# Swapping side chains on a minibinder for a glutaredoxin-like domain

The target was a glutaredoxin-like domain from Salisediminibacterium halotolerans.

Target sequence: MEVHFYTKENCSLCEQAETVLNMLHSEQLITCVHRIDIGESDELIERFQLRIPVVAANDGIVLAEGAVSYGEIAASLSS

Starting binder: SAERLRRRARRYAERLGELMEQFAEQAGGDPEIEEGLRALSSLTTSFLENVFEGEPSEEEIAEQFNDFENKAQALIFAVKKRLRANQ

Modelled complex:
Amino acid sequence: MEVHFYTKENCSLCEQAETVLNMLHSEQLITCVHRIDIGESDELIERFQLRIPVVAANDGIVLAEGAVSYGEIAASLSS
Amino acid sequence: SAERLRRRARRYAERLGELMEQFAEQAGGDPEIEEGLRALSSLTTSFLENVFEGEPSEEEIAEQFNDFENKAQALIFAVKKRLRANQ
Repeated sequence: MEVHFYTKENCSLCEQAETVLNMLHSEQLITCVHRIDIGESDELIERFQLRIPVVAANDGIVLAEGAVSYGEIAASLSS
Repeated sequence: SAERLRRRARRYAERLGELMEQFAEQAGGDPEIEEGLRALSSLTTSFLENVFEGEPSEEEIAEQFNDFENKAQALIFAVKKRLRANQ
């Protein structure tokens, strides 16, 4: 499964989420993490600035946001 | 530029204020949510004072903005978590 990871630099919660995603990737529960820096456009900032970090599936369904945990995402992937 | 960062700071604070109003409407008198909202309000007031008062450099504004964003994000998600638990 591939995921989209909406993030920014110097974001403590985003760093925690990235650590969780790296663990899932190393365990092959996800195959690819598409990292999207919201600072790339005003549209991304408008949509995500108060919500980041956001982890979404390819179809746009949000798997987790904010304080992202391993268990939360692993459970979503197992459904 | 410092001017651009100040505009972004004001826009961020406006959007946060709108979110805080939404949280307040859902608080239902929960003291933990009320405390979170007071913390967010105090944090925002201090941030705007630091950015708009005096003559901070562009670098100083950027550092203050990032620190504010990280603290605000933590509080926002704490309030959201409490709201979900109350449902």

Nothing was measured in a lab: all structures and outcomes here were computed.

## 1. N70D

The binder's Asn70 hydrogen-bonded to the backbone of target Asn10 and Ser12. With N70D, predicted binding was comparable, so the parent stayed. Asp70 bonded to Ser12's backbone and side chain, perhaps offsetting the hydrogen bonds that both it and binder Asn66 lost.

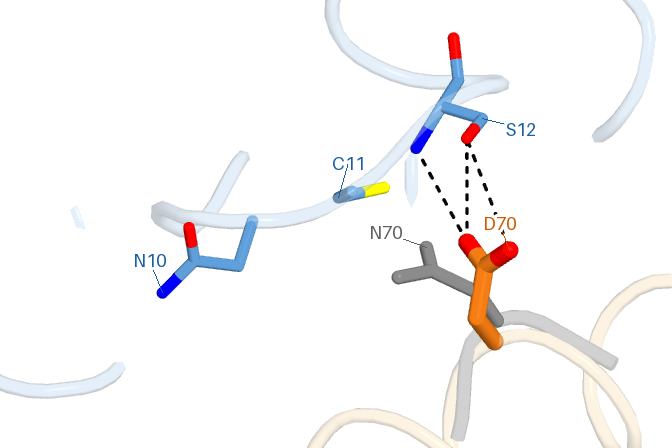
N70D beside target Asn10, Cys11 and Ser12, with the old side chain gray, the new one orange and the target blue. Here and below, any dashes link polar atoms that lie close in one sampled model; the text follows the consensus of the predictions, so the two can differ.

## 2. Q73M

The binder's Gln73 grazed target Cys11, Leu13, Gln49 and Ile52. Given Q73M, the binder was expected to bind no differently. Methionine settled against target Leu50 and Arg51, but the swap was not kept.

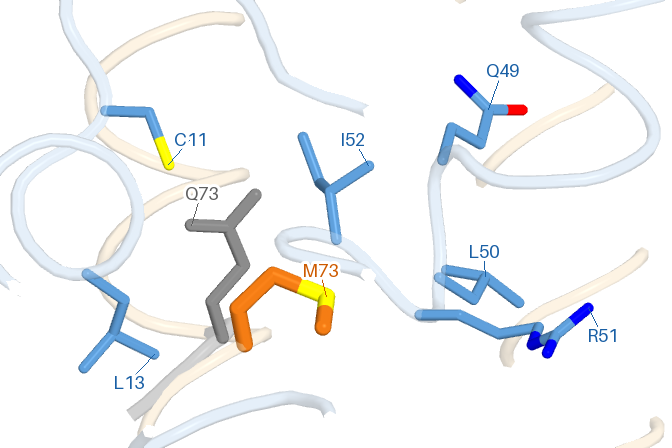
Q73M near target Leu50, Arg51 and Ile52.

## 3. L16M/L19V

On the binder's first helix, Leu16 brushed target Leu50 and Leu19 packed against it. Predicted binding worsened sharply with L16M/L19V. No reliable complex emerged, and either swap could have been responsible.

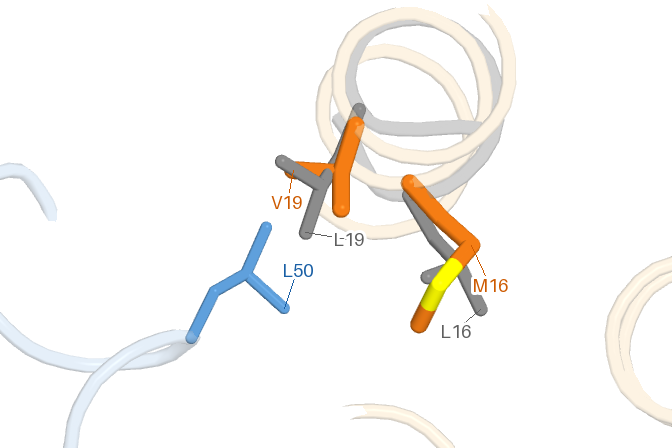
L16M/L19V beside target Leu50.

## 4. Q73Y

This mutant put tyrosine in place of the binder's lightly engaged Gln73. Modeling suggested a large loss of affinity, with no dependable placement on the target. Since methionine had been tolerated, the rigid ring was probably too bulky.

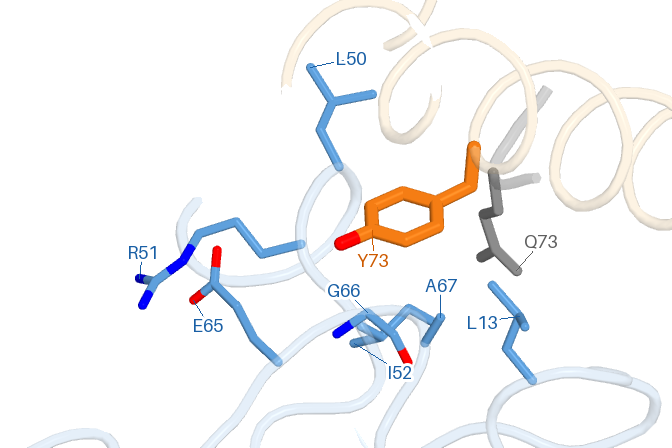
Q73Y near target Leu13, Leu50, Arg51 and Ile52.

## 5. R11F/Q73Y

Here Q73Y was joined by a swap at binder Arg11, which formed a salt bridge with target Glu46. Predicted binding was far poorer, and the docking uncertain. Q73Y had done that alone, so little could be learned about R11F.

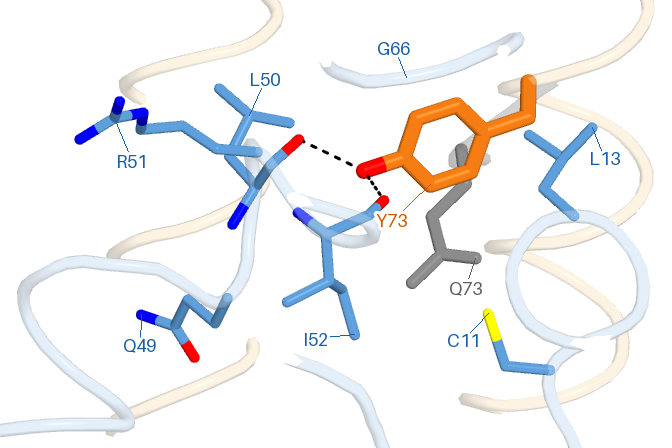
Q73Y in the double mutant, near target Leu13, Leu50 and Ile52.

## 6. Y12R/E69D

The binder's Tyr12 lay against target Gln49 and Leu50, while its Glu69 paired with target Lys8. Given Y12R/E69D, it was expected to bind much worse. The model found no convincing arrangement; losing the aromatic ring or shortening the acid might each have hurt.

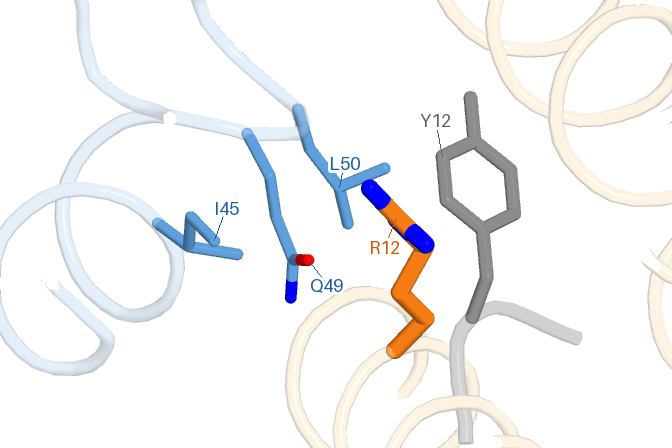
Y12R near target Ile45, Gln49 and Leu50.

## 7. R15V/N66Q

Binder Arg15 rested on target Glu46 and hydrogen-bonded to its backbone, while binder Asn66 bonded to target Lys8 and the Asn10 backbone. Predicted binding worsened with R15V/N66Q. Val15 packed on Leu50 instead, and Gln66 held only Asn10. Losing the links to Glu46 and Lys8 plausibly outweighed the new packing.

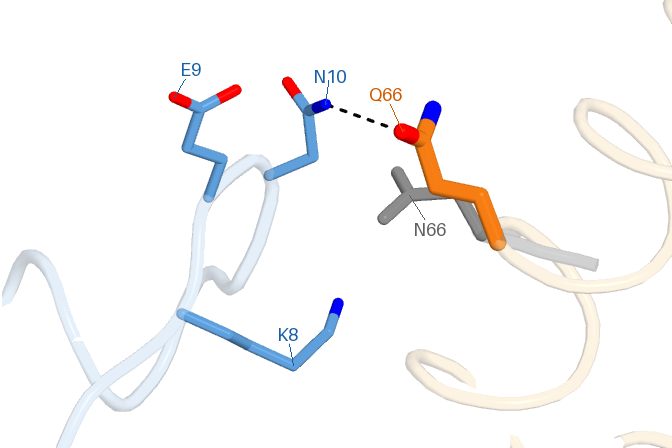
N66Q beside target Lys8, Glu9 and Asn10.

## 8. R11I/I76S

Binder Arg11 bridged to target Glu46, and binder Ile76 just reached target Leu50. Modeling suggested that R11I/I76S cost much of the affinity, leaving no trustworthy complex. The mutant gave up both a charge pair and a hydrophobic side chain, and their effects could not be separated.

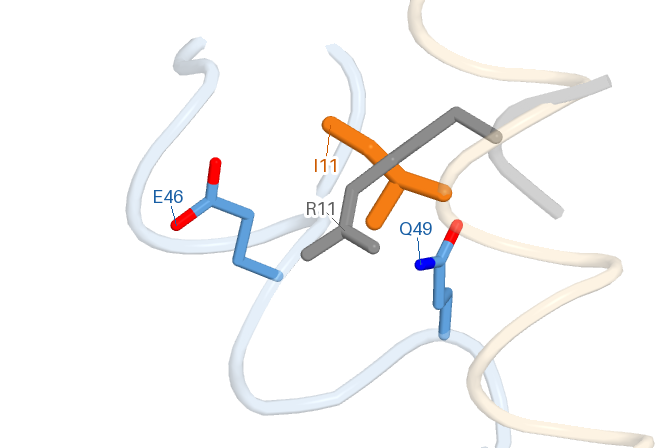
R11I near target Glu46 and Gln49.

## 9. L16M

Binder Leu16, at the edge of target Leu50, was now swapped alone. Predicted binding was far poorer, with no settled docking, so L16M sufficed to explain mutant 3. So faint a contact hardly accounted for this; the leucine may have supported the binder's own helix packing.

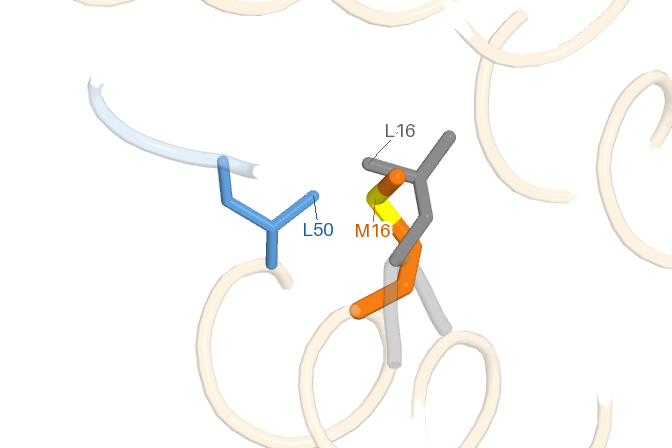
L16M beside target Leu50.

## 10. N66D/F77H

On the binder's third helix, Asn66 bonded to target Lys8 and Asn10, and Phe77 skimmed target Glu65, Gly66 and Ala67. Given N66D/F77H, the binder was expected to bind better, and this became the parent.

Asp66 formed a salt bridge with Lys8 while still holding Asn10. His77 hydrogen-bonded to the backbone of target Arg51 and Ile52, which phenylalanine's ring cannot do, and packed on Arg51, Glu65 and Gly66. Binder Gln73 also settled onto Ile52. Either swap, or both, could have supplied the gain.

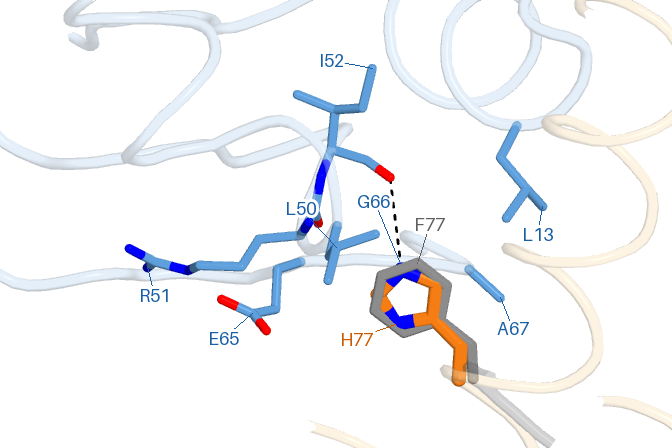
F77H among target Arg51, Ile52, Glu65 and Gly66.

## 11. N70H

In the new parent, Asn70 bonded to the backbone of target Asn10 and Ser12 and lay against target Cys11. Predicted binding worsened greatly with N70H, and no credible complex formed. With aspartate tolerated earlier, this spot seemed to need a small polar side chain.

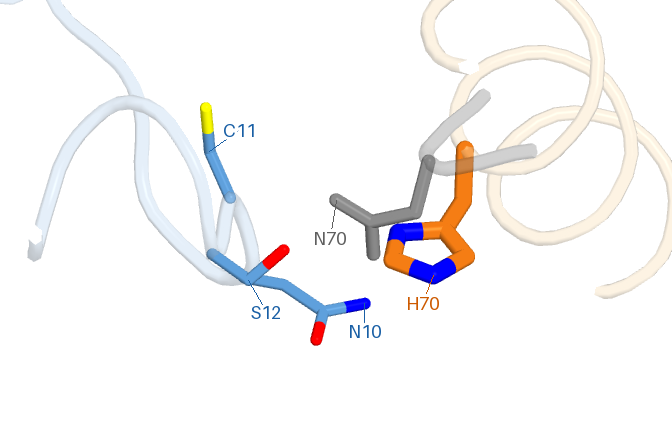
N70H beside target Asn10, Cys11 and Ser12.

## 12. R15K/K80Y

Binder Arg15 now had a salt bridge to target Glu46 and a hydrogen bond to Gln49, while binder Lys80 paired with target Glu65. Modeling suggested that R15K/K80Y sharply reduced affinity. Lys15 kept its salt bridge, though not the Gln49 bond. Tyr80 found no stable partner, and binder His77 lost its bond to target Ile52. That made K80Y the likelier cause, though it was never tested alone.

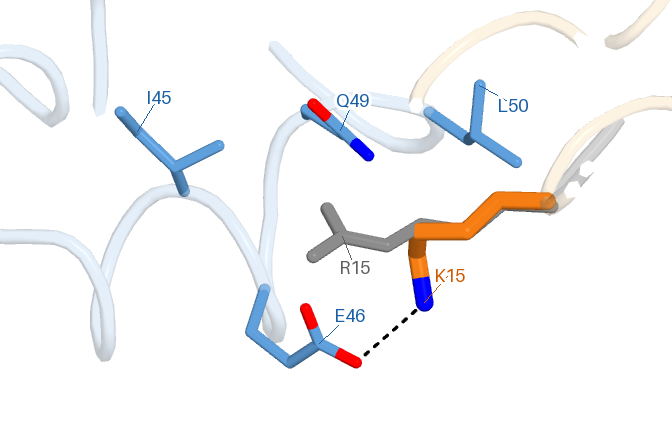
R15K near target Glu46 and Gln49.

## 13. Y12Q/E69Y

Binder Tyr12 covered target Gln49 and Leu50, and binder Glu69 bridged to target Lys8. With Y12Q/E69Y, predicted binding was far poorer and the placement unreliable. Removing one ring may have cost packing, or adding the other may have crowded the interface.

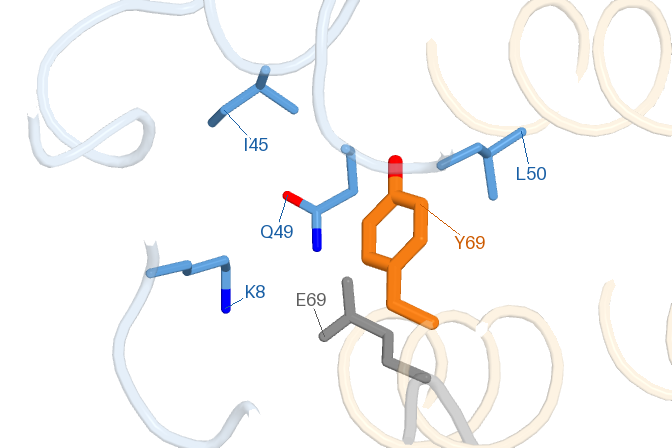
E69Y near target Lys8, Gln49 and Leu50.

## 14. Y12H/K80Q

This pair altered binder Tyr12, on target Gln49 and Leu50, and binder Lys80, the partner of target Glu65. The mutant was expected to bind much worse, and it had no well-defined docking. Histidine offered a smaller ring and glutamine no charge, so both contacts may have suffered.

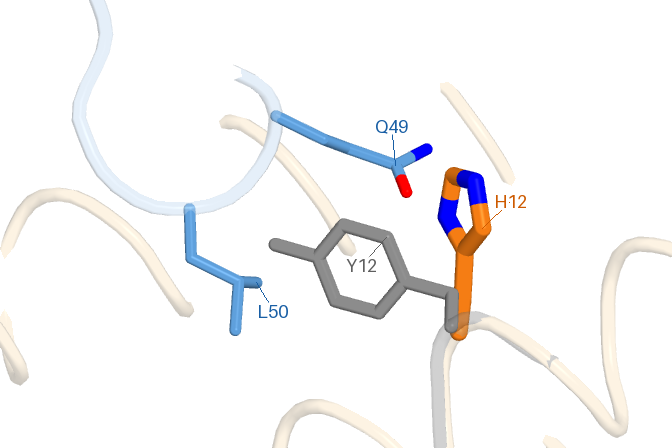
Y12H near target Gln49 and Leu50, with the mutant laid onto the parent's pose.

## 15. L16F/I76M

Binder Leu16 lightly touched target Leu50, and binder Ile76 now packed against it. Predicted binding fell steeply with L16F/I76M, and the complex could not be modeled with confidence. Both replacements were hydrophobic, hinting that shape mattered here too.

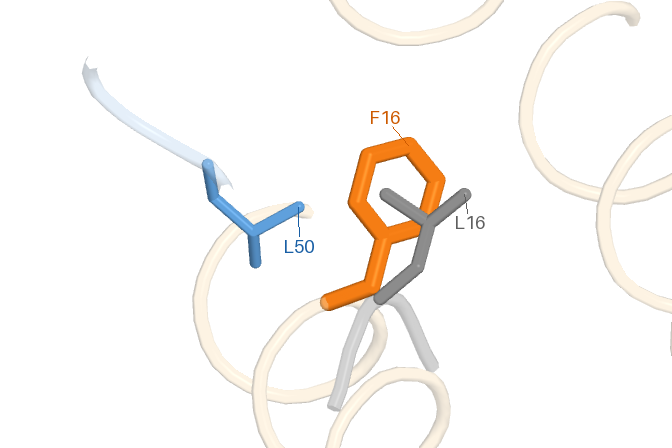
L16F beside target Leu50.

## 16. Q73L

The parent's Gln73 hydrogen-bonded to the backbone of target Gln49 and packed on Ile52. Modeling suggested that, upon Q73L, the binder gained a great deal of affinity, making this the next parent.

Leu73 gave up the hydrogen bond and nestled against both target Leu50 and Ile52. A compact, branched hydrophobe apparently fitted this greasy patch better than flexible methionine or bulky tyrosine, although those were tried on the earlier parent.

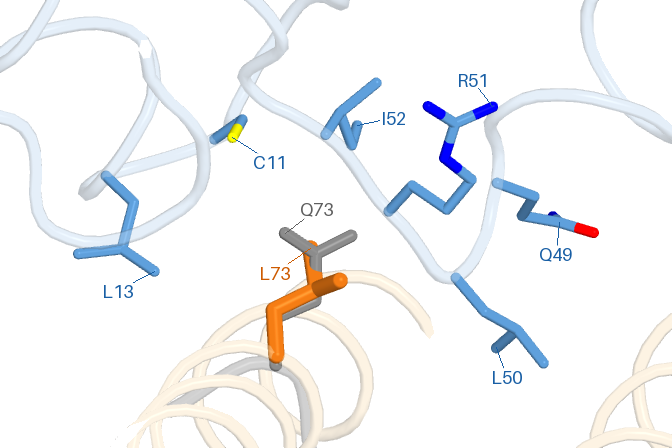
Q73L among target Gln49, Leu50 and Ile52.

## 17. E69Q/A74I

Binder Glu69 formed a salt bridge with target Lys8, and binder Ala74 scarcely reached target Leu13. With E69Q/A74I, predicted binding was better, and both swaps were carried forward.

Gln69 only brushed Lys8, but Ile74 packed on Leu13, as did binder His77. Binder Asn70 traded its bond to target Asn10 for another to Ser12, and binder Arg15 lost its packing and backbone bond at target Glu46. Covering Leu13 probably outweighed these losses, though neither swap was isolated.

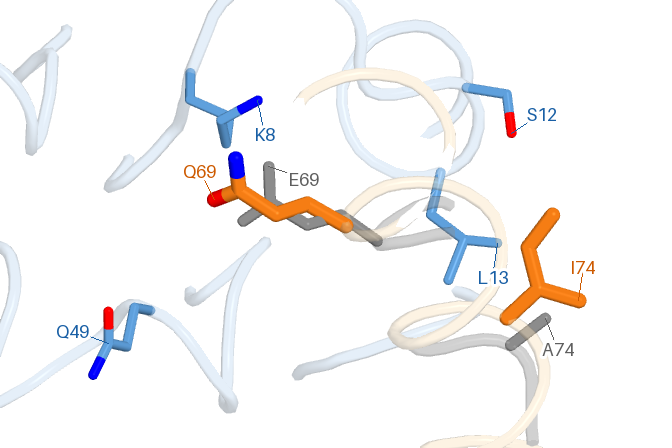
E69Q/A74I near target Lys8, Ser12 and Leu13.

## 18. P31E

Pro31, in the binder's second helix, had no lasting contact with the target. Given P31E, the binder was expected to bind about the same. Glutamate made no steady contact either, and the parent stayed.

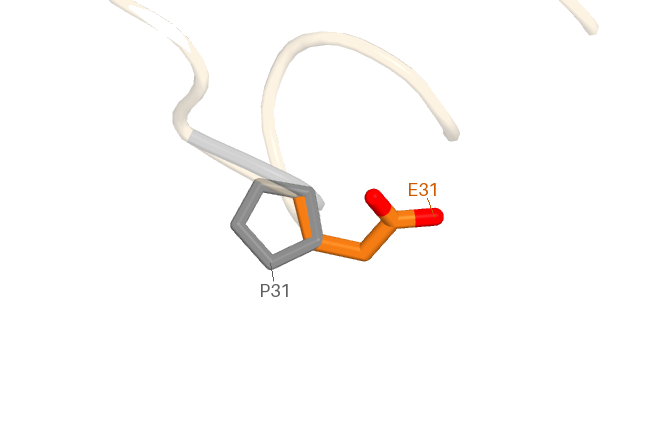
P31E, with no target residue close enough to draw.

## What this target wants

The best design was mutant 17, carrying N66D/E69Q/Q73L/A74I/F77H. It was predicted to bind far better than the start, through a confidently modeled interface.

Final binder: SAERLRRRARRYAERLGELMEQFAEQAGGDPEIEEGLRALSSLTTSFLENVFEGEPSEEEIAEQFDDFQNKALILIHAVKKRLRANQ

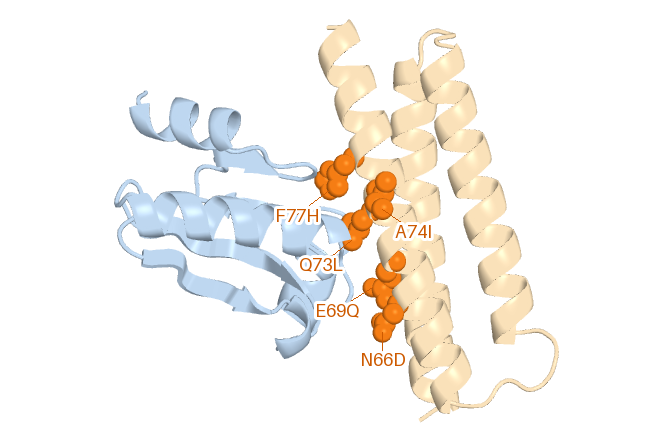
The final complex, with the target pale blue, the binder pale orange and the changed side chains as orange spheres.

The predictions favored well-fitted hydrophobic cover for target Leu50, Ile52 and Leu13. Binder Tyr12, Leu19, Leu73 and Ile76 surrounded Leu50, Leu73 also reached Ile52, and Ile74 covered Leu13. Leucine at 73 was the one gain traced to a single swap.

Around that patch, they favored polar groups matched to their partners: binder His77 for the backbone of target Arg51 and Ile52, and small side chains at binder positions 66 and 70 for target Asn10 and Ser12. Positive charges on binder Arg11, Arg15 and Lys80 met target Glu46 and Glu65, whereas a salt bridge to target Lys8 appeared dispensable.

The predictions argued against tyrosine at binder position 73, histidine at 70 and methionine at 16. Every mutant that replaced binder Arg11, Tyr12, Arg15, Leu19, Ile76 or Lys80 also fared worse, but always alongside a second swap, so the case for keeping those residues was less direct.